# Designing a Minibinder for an Hsp90 ATPase Activator Homologue

The target is the activator of Hsp90 ATPase homologue 1/2-like C-terminal domain-containing protein from Pseudomonadota.

Target sequence: MSAQLADDELLITRDFDAPASLLFSLWSEVEHFSKWMGPEGFECPEAEIDFRIGGKYRGMIRSKDHGDSWFGGKYREIDPPNRLVFTWTWDTGPSGEVETLITITFRENDSGLTTMTFHQSPFINVERRNSHIGGWSSLFNKLAAYAAQQQVR

Starting binder, the first baseline: MYRIPFDGREFLVPPPFPPPKSIEVILFRQRIGGDDVIVIVVNFFYDDDDDDDVVVVVLVVYLQ

Computed backbone of the complex, before any changes:
């Protein structure tokens, strides 16, 4: 059996009408990151980024129906504008935090359309993996809107 | 045709009409009825003022 994708991981590929360098900066620069981070209905009022290999990041997302959720991690690979690899941990998980690894790649074509690939593993169970699929997909809607706002046509 | 690569294979999804503005592909492994499958969710986004302007295609690929 070819098990290229285990039950404790997720993979999302999404295209954006934006250059790869812009999208990369939206992940890497805290003033951008805090404007779009969090699923729809959430805000990111706290964020800090030390953008270097081995550097730490931390943030918090907040919704009006729920409390605060703190997250953080460390950067493992930084290859602008093509690739970013960092760890992700929630501070307030119900069962001790399991550190995951996020791998993001960007591939730009000549028209300026960019394909972003987002991979995350390992989740402690399928339920946690599934909730993150929904959260990330919703969050990428905000990323697309924010990227469009940053571009003057 | 949208080409969705996975595990050395390529899955073809015909585009909806009219053509979408952008596409999102979500891949995950799931257990259904005792079988392992790969679920492929393809979201087609349209740029207008309707909040429900998304077409969703779901493929279930049995791993055997």
């Amino acid at each position: 059996m070819s098990a290229q994708l285990a039950d404790d991981e997720l993979l999302i590929t999404r295209d954006f009408d934006a250059p790869a360098s812009l999208l990369f900066s939206l992940w890497s620069e805290v003033e951008h990151f805090s404007k779009w981070m969090g699923p729809e209905g959430f805000e990111c009022p706290e964020a800090e980024i030390d953008f270097r290999i081995g550097g730490k990041y931390r943030g918090m997302i907040r919704s009006k129906d729920h409390g605060d959720s703190w997250f953080g991690g460390k950067y493992r690979e930084i290859d602008p504008p093509n690739r970013l690899v960092f760890t992700w941990t929630w501070d307030t998980g119900p069962s001790g935090e399991v550190e995951t690894l996020i791998t993001i790649t960007f591939r730009e074509n000549d028209s300026g359309l960019t394909t972003m690939t987002f991979h995350q593993s390992p989740f402690i169970n399928v339920e946690r993996r599934n909730s993150h699929i929904g959260g990330w997909s919703s969050l990428f809607n905000k990323l697309a809107a924010y990227a469009a706002q940053q571009q003057v046509r | 045709m949208y080409r969705i690569p996975f595990d050395g294979r390529e899955f073809l999804v015909p585009p909806p009409f009219p053509p979408p503005k952008s596409i999102e592909v979500i891949l995950f492994r799931q257990r259904i009825g005792g079988d392992d499958v790969i679920v492929i969710v393809v979201n087609f986004f349209y740029d207008d003022d309707d909040d429900d302007d998304v077409v969703v295609v779901v493929l279930v690929v049995y791993l055997q």

All structures and outcomes here are computed, resting on a model's own judgement of the interface; none is measured.

## Leucine 27 to alanine, phenylalanine 28 to leucine, aspartate 36 to glycine

Problem: On the binder's third strand, Leu27 packs against the target's Leu11 and pairs with it backbone to backbone, while Phe28 packs on the target's Arg129 and Ile133. Asp36, on strand four, has no steady contact. Were the binder to carry leucine 27 to alanine, phenylalanine 28 to leucine and aspartate 36 to glycine, how would it be predicted to fare against the baseline?

Solution: Likely worse, so the baseline stays. The model gives no reliable placement for the mutant, so its new contacts cannot be read. Smaller side chains at 27 and 28 probably cover less of the target, but the three replacements cannot be separated.

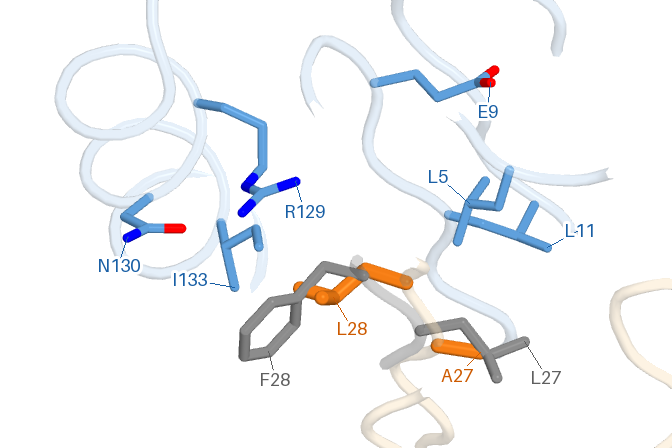
Close-up of leucine 27 to alanine and phenylalanine 28 to leucine, laid onto the earlier pose: old side chains gray, new ones orange, target residues including Leu11, Arg129 and Ile133 blue. Throughout, dashed lines are the polar contacts of just the one model drawn; only those that persist from model to model count as bonds in the text.

## Glutamate 24 to proline, phenylalanine 45 to tyrosine

Problem: The binder's Glu24, on strand three, forms a salt bridge with the target's Arg14, packs on Ile12 and hydrogen-bonds to Ser137. Phe45, on strand four, also packs on Arg14. Is the mutant with glutamate 24 to proline and phenylalanine 45 to tyrosine predicted to bind less well than the baseline?

Solution: Yes, much weaker binding is predicted, and the baseline stays. No trustworthy pose emerges. Proline carries no charge for Arg14 and fits poorly within a strand, a likely part of the loss; the share due to tyrosine is unknown.

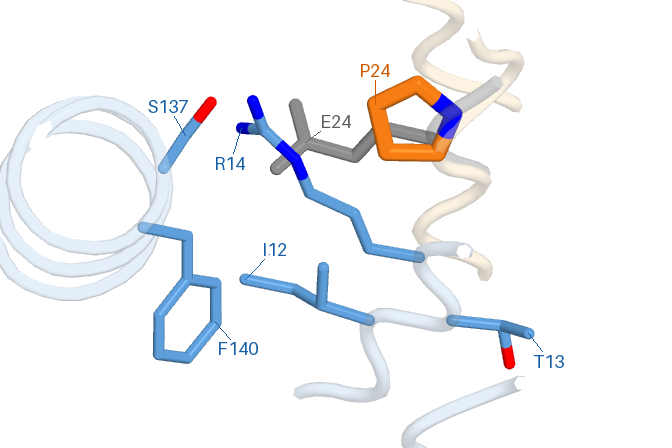
Close-up of glutamate 24 to proline, laid onto the earlier pose, with the target's Ile12, Arg14 and Ser137 among the residues drawn.

## Glutamate 24 to leucine

Problem: The same Glu24, with its salt bridge to the target's Arg14 and hydrogen bond to Ser137, is now replaced alone. Does glutamate 24 to leucine confer improved predicted recognition of the target?

Solution: No, predicted recognition worsens, and the baseline stays. The mutant's contacts are not resolved with confidence. With only one replacement, the loss belongs to this position: leucine is greasy but uncharged, so it presumably cannot answer Arg14.

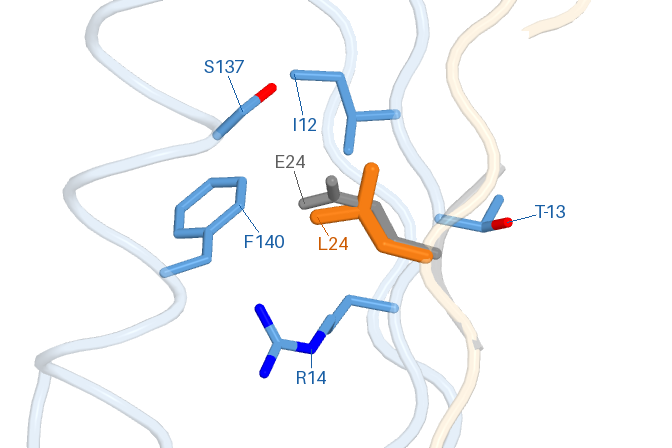
Close-up of glutamate 24 to leucine, with the target's Ile12, Arg14 and Ser137 among the residues drawn.

## Glutamate 24 to aspartate, arginine 29 to glutamine

Problem: Glu24 holds the target's Arg14 and Ser137 as before. Further along the strand, the binder's Arg29 packs on the target's Ala6 and Asp7, and its backbone hydrogen-bonds to the target's Arg129. Were the binder to carry glutamate 24 to aspartate and arginine 29 to glutamine, how would it be predicted to fare against the baseline?

Solution: Likely worse; the baseline is kept. The mutant's pose is too uncertain to list contacts. Aspartate keeps the negative charge but is shorter, and glutamine gives up arginine's positive charge near the target's Asp7. Either could contribute, and the pair does not say which.

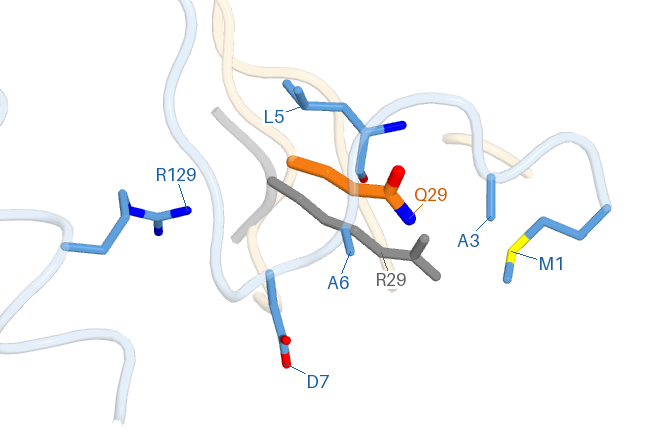
Close-up of arginine 29 to glutamine, laid onto the earlier pose, with the target's Ala6, Asp7 and Arg129 among the residues drawn.

## Glutamate 24 to lysine, arginine 29 to leucine

Problem: The same two binder positions change again: Glu24, bridged to the target's Arg14, and Arg29, packed on the target's Ala6 and Asp7. Is the mutant with glutamate 24 to lysine and arginine 29 to leucine predicted to bind less well than the baseline?

Solution: Yes, far weaker binding is predicted, and the baseline is unchanged. The model settles on no dependable interface. Lysine sets a positive charge near the target's positive Arg14, so repulsion is a reasonable inference, though the contribution of leucine 29 is not isolated.

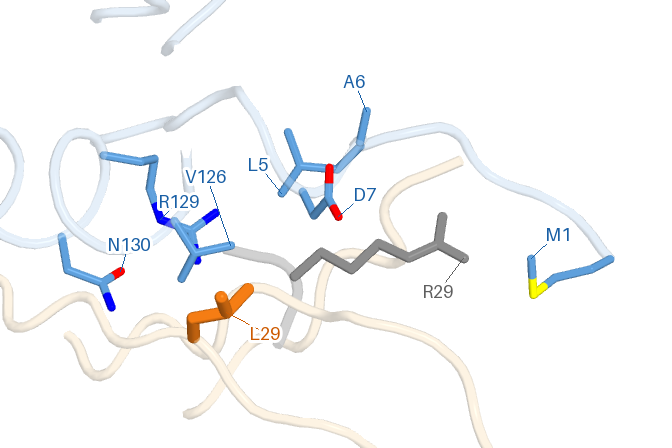
Close-up of arginine 29 to leucine, laid onto the earlier pose, with the target's Ala6, Asp7 and Arg129 among the residues drawn.

## Aspartate 7 to asparagine

Problem: The binder's Asp7 lies in a loop, packing on the target's Ser2 and Gln4 and hydrogen-bonding to Gln4. Does aspartate 7 to asparagine confer improved predicted recognition of the target?

Solution: No; predicted recognition is about the same, and the baseline stays. Asn7 keeps only a fleeting touch on Gln4. Since contacts thin out at little cost, this loop position probably contributes little, and its negative charge seems dispensable.

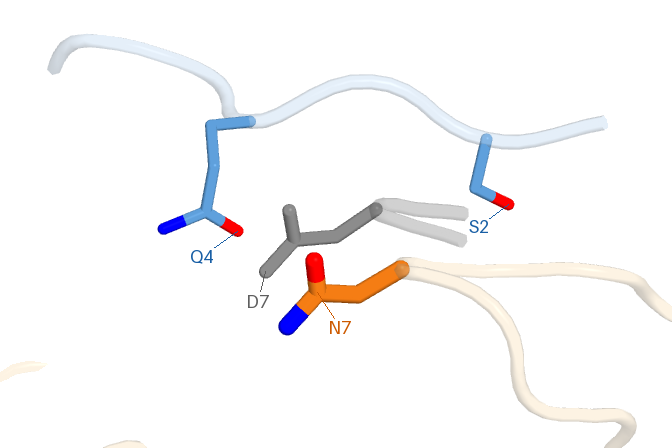
Close-up of aspartate 7 to asparagine, with the target's Ser2 and Gln4 drawn.

## Leucine 27 to phenylalanine

Problem: The binder's Leu27 packs on the target's Leu11 and pairs with its backbone. Were the binder to carry leucine 27 to phenylalanine, how would it be predicted to fare against the baseline?

Solution: Likely better, and this mutant becomes the new baseline. Phe27 keeps both the backbone pairing and the packing on Leu11. The larger aromatic side chain probably offers more greasy surface to the target's leucine.

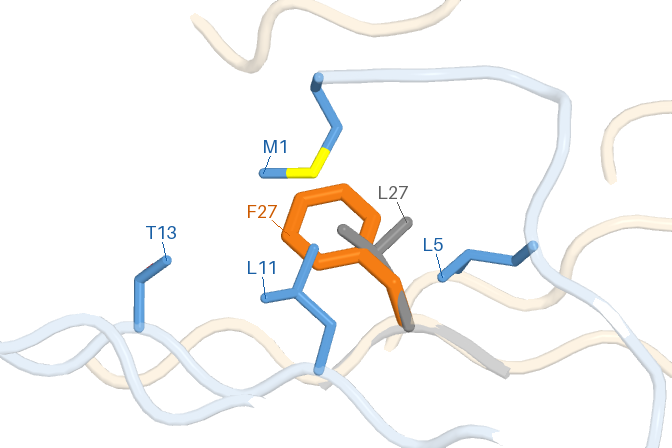
Close-up of leucine 27 to phenylalanine, with the target's Met1, Leu5, Leu11 and Thr13 drawn.

## Isoleucine 38 to valine

Problem: The binder's Ile38, on strand four, lightly brushes the target's Leu5. Is the mutant with isoleucine 38 to valine predicted to bind less well than the baseline?

Solution: Yes, the prediction is weaker binding; the baseline holds. Val38 has no steady contact, although the binder's Ile23 now packs on the target's Asp15. Valine is smaller, so it likely falls short of Leu5, and the gain elsewhere does not make up for it.

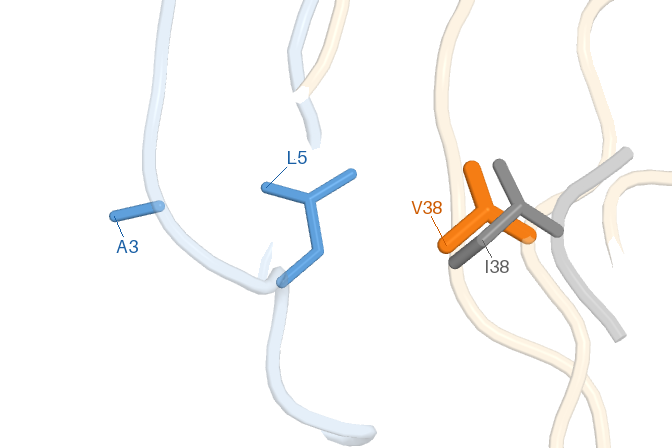
Close-up of isoleucine 38 to valine, with the target's Ala3 and Leu5 drawn.

## Aspartate 7 to glutamine, phenylalanine 27 to alanine, phenylalanine 45 to aspartate

Problem: In the current baseline, the binder's Asp7 packs on the target's Ala3, Phe27 packs on and pairs with Leu11, and Phe45 packs on Arg14. Does the combination of aspartate 7 to glutamine, phenylalanine 27 to alanine and phenylalanine 45 to aspartate confer improved predicted recognition of the target?

Solution: No, predicted recognition worsens greatly, and the baseline stays. The mutant's interface cannot be placed reliably. Alanine 27 probably leaves Leu11 poorly covered, but how the loss divides among the three is unknown.

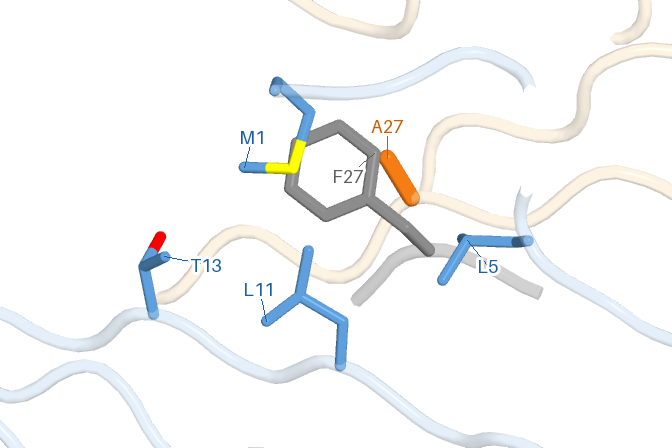
Close-up of phenylalanine 27 to alanine, laid onto the earlier pose, with the target's Met1, Leu5, Leu11 and Thr13 drawn.

## Isoleucine 23 to asparagine, phenylalanine 45 to tryptophan

Problem: The binder's Ile23, on strand three, pairs backbone to backbone with the target's Asp15; Phe45 packs on the target's Arg14. Were the binder to carry isoleucine 23 to asparagine and phenylalanine 45 to tryptophan, how would it be predicted to fare against the baseline?

Solution: Likely far worse, so nothing is carried forward. No firm contacts can be assigned. Polar asparagine may suit this strand position less than greasy isoleucine, but bulkier tryptophan could equally be at fault.

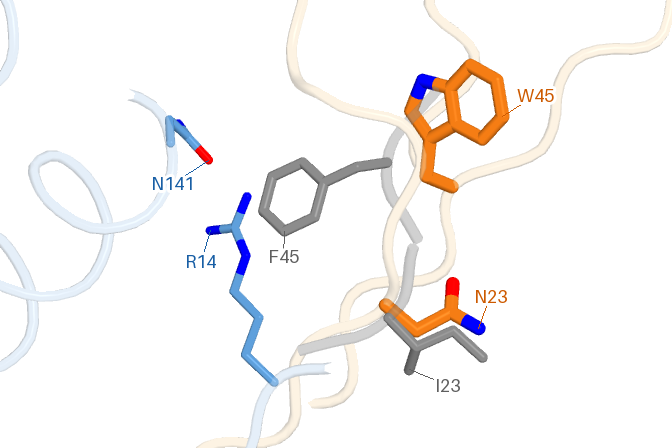
Close-up of isoleucine 23 to asparagine and phenylalanine 45 to tryptophan, with the target's Arg14 and Asn141 drawn.

## Phenylalanine 27 to glutamine, phenylalanine 28 to glutamate

Problem: These neighbouring binder residues meet different parts of the target: Phe27 packs on and pairs with Leu11, while Phe28 packs on Arg129 and Ile133. Is the mutant with phenylalanine 27 to glutamine and phenylalanine 28 to glutamate predicted to bind less well than the baseline?

Solution: Yes, much weaker binding is predicted, and the baseline remains. The mutant's pose is unreliable. Two aromatic side chains give way to a polar and a charged one, presumably a poor match for Leu11 and Ile133; the two effects are not separated.

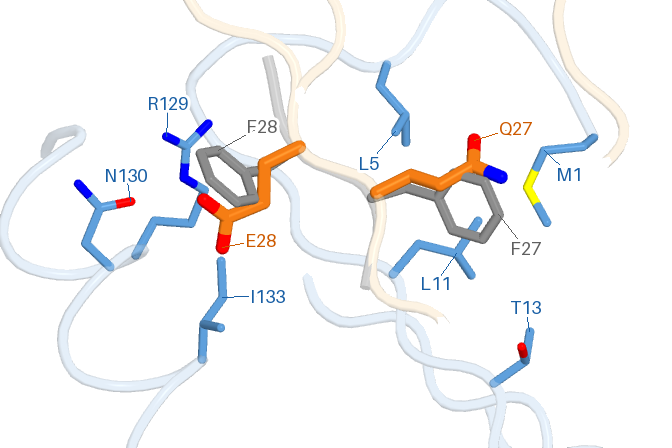
Close-up of phenylalanine 27 to glutamine and phenylalanine 28 to glutamate, laid onto the earlier pose, with the target's Leu11, Arg129 and Ile133 among the residues drawn.

## Aspartate 7 to leucine, phenylalanine 27 to leucine

Problem: The binder's loop residue Asp7 packs on the target's Ala3, and Phe27 packs on and pairs with Leu11. Does the combination of aspartate 7 to leucine and phenylalanine 27 to leucine confer improved predicted recognition of the target?

Solution: No, predicted recognition worsens, and the baseline stays. Leu7 still packs on Ala3, and Leu27 still packs on and pairs with Leu11, so the listed contacts do not explain the drop. Position 27 simply returns to its earlier leucine, already predicted to be the poorer choice beside phenylalanine; what leucine 7 adds is unclear.

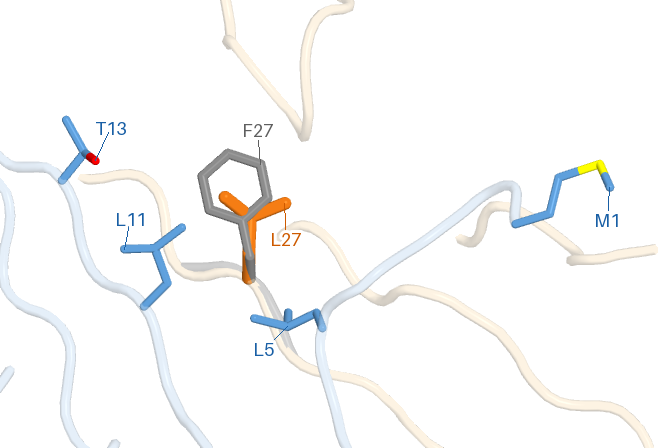
Close-up of phenylalanine 27 to leucine, with the target's Met1, Leu5, Leu11 and Thr13 drawn.

## Proline 18 to glycine, isoleucine 23 to valine

Problem: The binder's Pro18 sits in a loop without steady contact, while Ile23 pairs with the backbone of the target's Asp15. Were the binder to carry proline 18 to glycine and isoleucine 23 to valine, how would it be predicted to fare against the baseline?

Solution: Likely better, and both replacements enter the new baseline. Gly18 still touches nothing steadily, and Val23 keeps the pairing with Asp15. The contacts therefore do not explain the gain, nor show which replacement brings it.

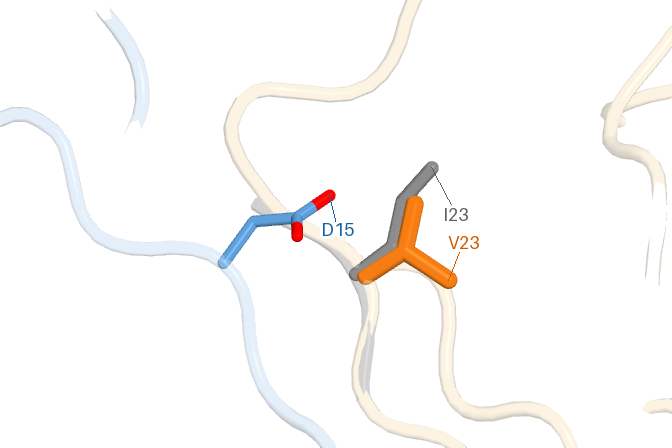
Close-up of isoleucine 23 to valine, with the target's Asp15 drawn.

## Valine 25 to aspartate, phenylalanine 27 to tyrosine, aspartate 50 to histidine

Problem: On the binder's third strand, Val25 pairs with the backbone of the target's Thr13, and Phe27 packs on and pairs with Leu11. Asp50, in a loop, has no steady contact. Is the mutant with valine 25 to aspartate, phenylalanine 27 to tyrosine and aspartate 50 to histidine predicted to bind less well than the baseline?

Solution: Yes, far weaker binding is predicted; the baseline stays. No dependable contacts are modelled. A charged aspartate in place of greasy valine is one plausible burden, but the trial cannot single it out.

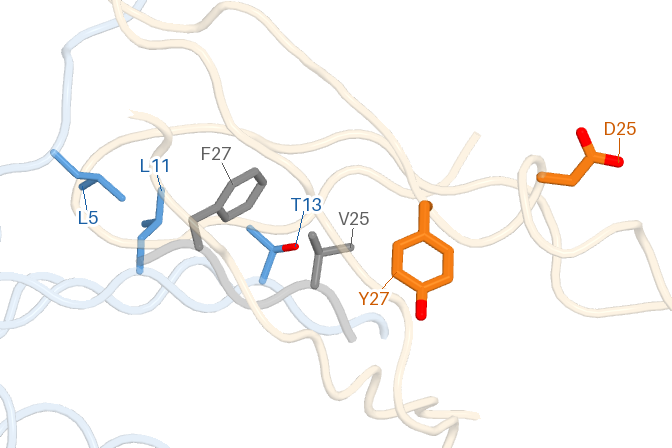
Close-up of valine 25 to aspartate and phenylalanine 27 to tyrosine, laid onto the earlier pose, with the target's Leu5, Leu11 and Thr13 drawn.

## Valine 23 to aspartate

Problem: The binder's Val23 pairs backbone to backbone with the target's Asp15. Does valine 23 to aspartate confer improved predicted recognition of the target?

Solution: No, predicted recognition worsens greatly, and the baseline stays. The pose is not dependable. As the only replacement, it owns the loss: it brings a negative charge close to the target's negative Asp15, where repulsion is the likely cost.

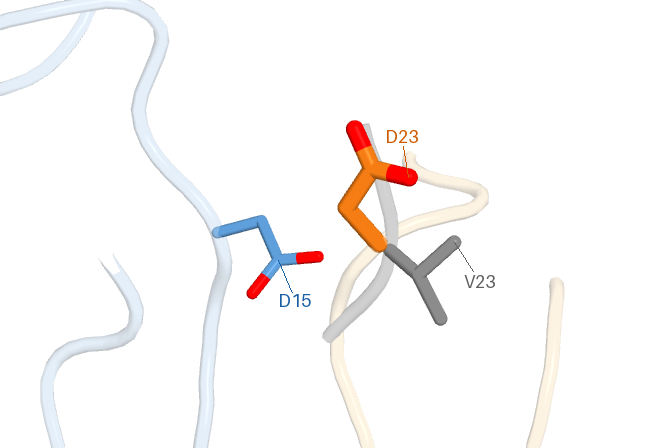
Close-up of valine 23 to aspartate, with the target's Asp15 drawn.

## Glycine 18 to proline, phenylalanine 27 to leucine, arginine 29 to lysine

Problem: The binder's Gly18 touches nothing steadily, and Phe27 packs on and pairs with the target's Leu11. Arg29 packs on Ala6 and Asp7, its side chain hydrogen-bonds to the backbone of Leu5, and its own backbone bonds to Arg129. Were the binder to carry glycine 18 to proline, phenylalanine 27 to leucine and arginine 29 to lysine, how would it be predicted to fare against the baseline?

Solution: Likely far worse; the baseline is kept. Pro18 remains without contact, and Leu27 keeps its packing and pairing. Lys29 retains the packing and the backbone bond but loses the side-chain bond to Leu5. That loss may matter, though the other two replacements share the result.

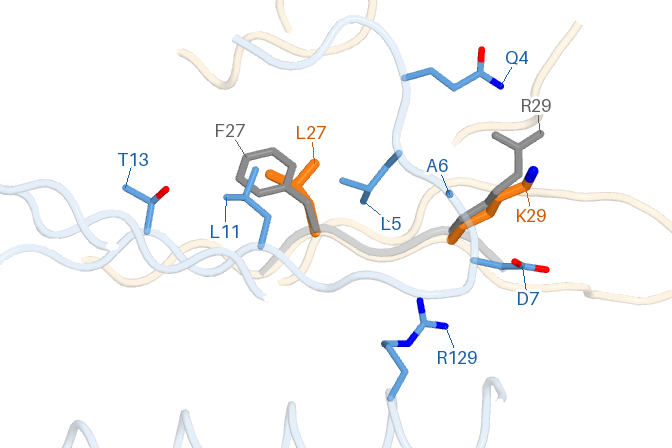
Close-up of arginine 29 to lysine and phenylalanine 27 to leucine, with the target's Leu5, Ala6, Asp7, Leu11 and Arg129 among the residues drawn.

## Phenylalanine 11 to tyrosine, proline 19 to lysine, glutamine 30 to aspartate

Problem: The binder's Phe11, on strand two, and Pro19, in a loop, have no steady contact. Gln30, on strand three, only grazes the target's Val126, Arg129 and Asn130. Is the mutant with phenylalanine 11 to tyrosine, proline 19 to lysine and glutamine 30 to aspartate predicted to bind less well than the baseline?

Solution: No; better binding is predicted, and all three replacements are carried forward. None of the new residues makes a steady contact, but the binder's unchanged Phe6 now packs on the target's Leu11. That added greasy contact may help; which replacement matters is unknown.

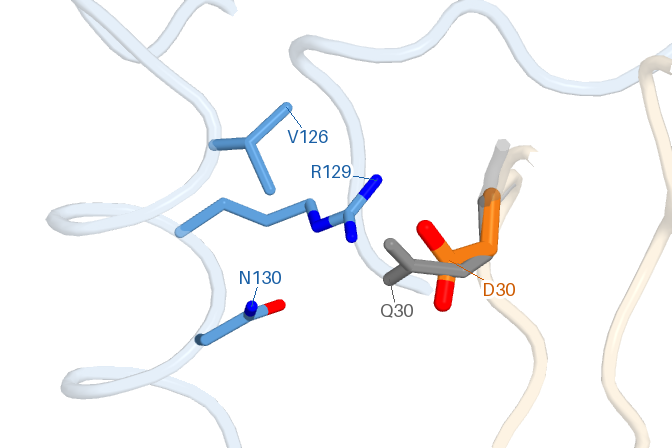
Close-up of glutamine 30 to aspartate, with the target's Val126, Arg129 and Asn130 drawn.

## The final design

This last mutant is the overall best, predicted to be far better than the starting binder.

Final binder: MYRIPFDGREYLVPPPFGKPKSVEVIFFRDRIGGDDVIVIVVNFFYDDDDDDDVVVVVLVVYLQ

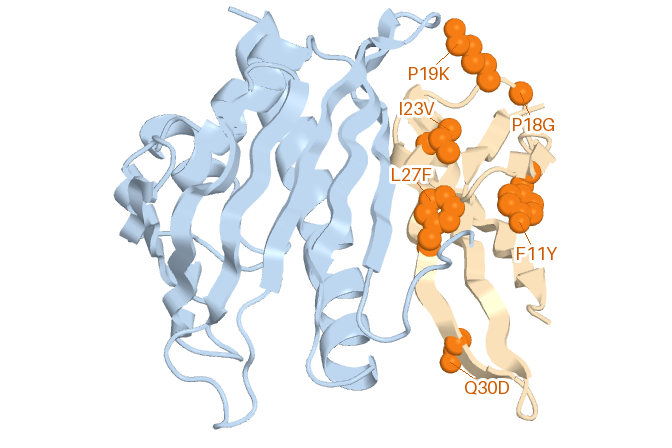
The whole final complex, target pale blue and binder pale orange, with side chains that differ from the start shown as orange spheres.

## What this target wants from a binder

The predictions favor a third binder strand that pairs with the target's strand from Leu11 to Asp15, each side chain matched to its neighbour. Position 24 wants glutamate, facing Arg14 and Ser137: leucine alone is predicted to be worse, and aspartate, lysine and proline all appear in losing combinations. Position 27 wants phenylalanine against Leu11. It is predicted to beat leucine in a direct comparison, while alanine, glutamine and tyrosine fail only in company.

Position 23 favors a greasy side chain, valine or isoleucine, and should avoid aspartate beside the target's Asp15. Phenylalanine 28, against Arg129 and Ile133, and valine 25, pairing with Thr13, also look worth keeping, as does arginine 29, near Leu5, Ala6 and Asp7. Their replacements were tested only alongside others, so this advice is less certain.

On strand four, isoleucine 38 is favored over valine near Leu5. Phenylalanine 45, on Arg14, has no successful substitute, but none was tried alone. Loop position 7 seems forgiving, at least of asparagine. Finally, positions 11, 18, 19 and 30 lack steady contact, yet their replacements arrive with predicted gains, so residues away from the interface deserve attention even when contacts cannot say why.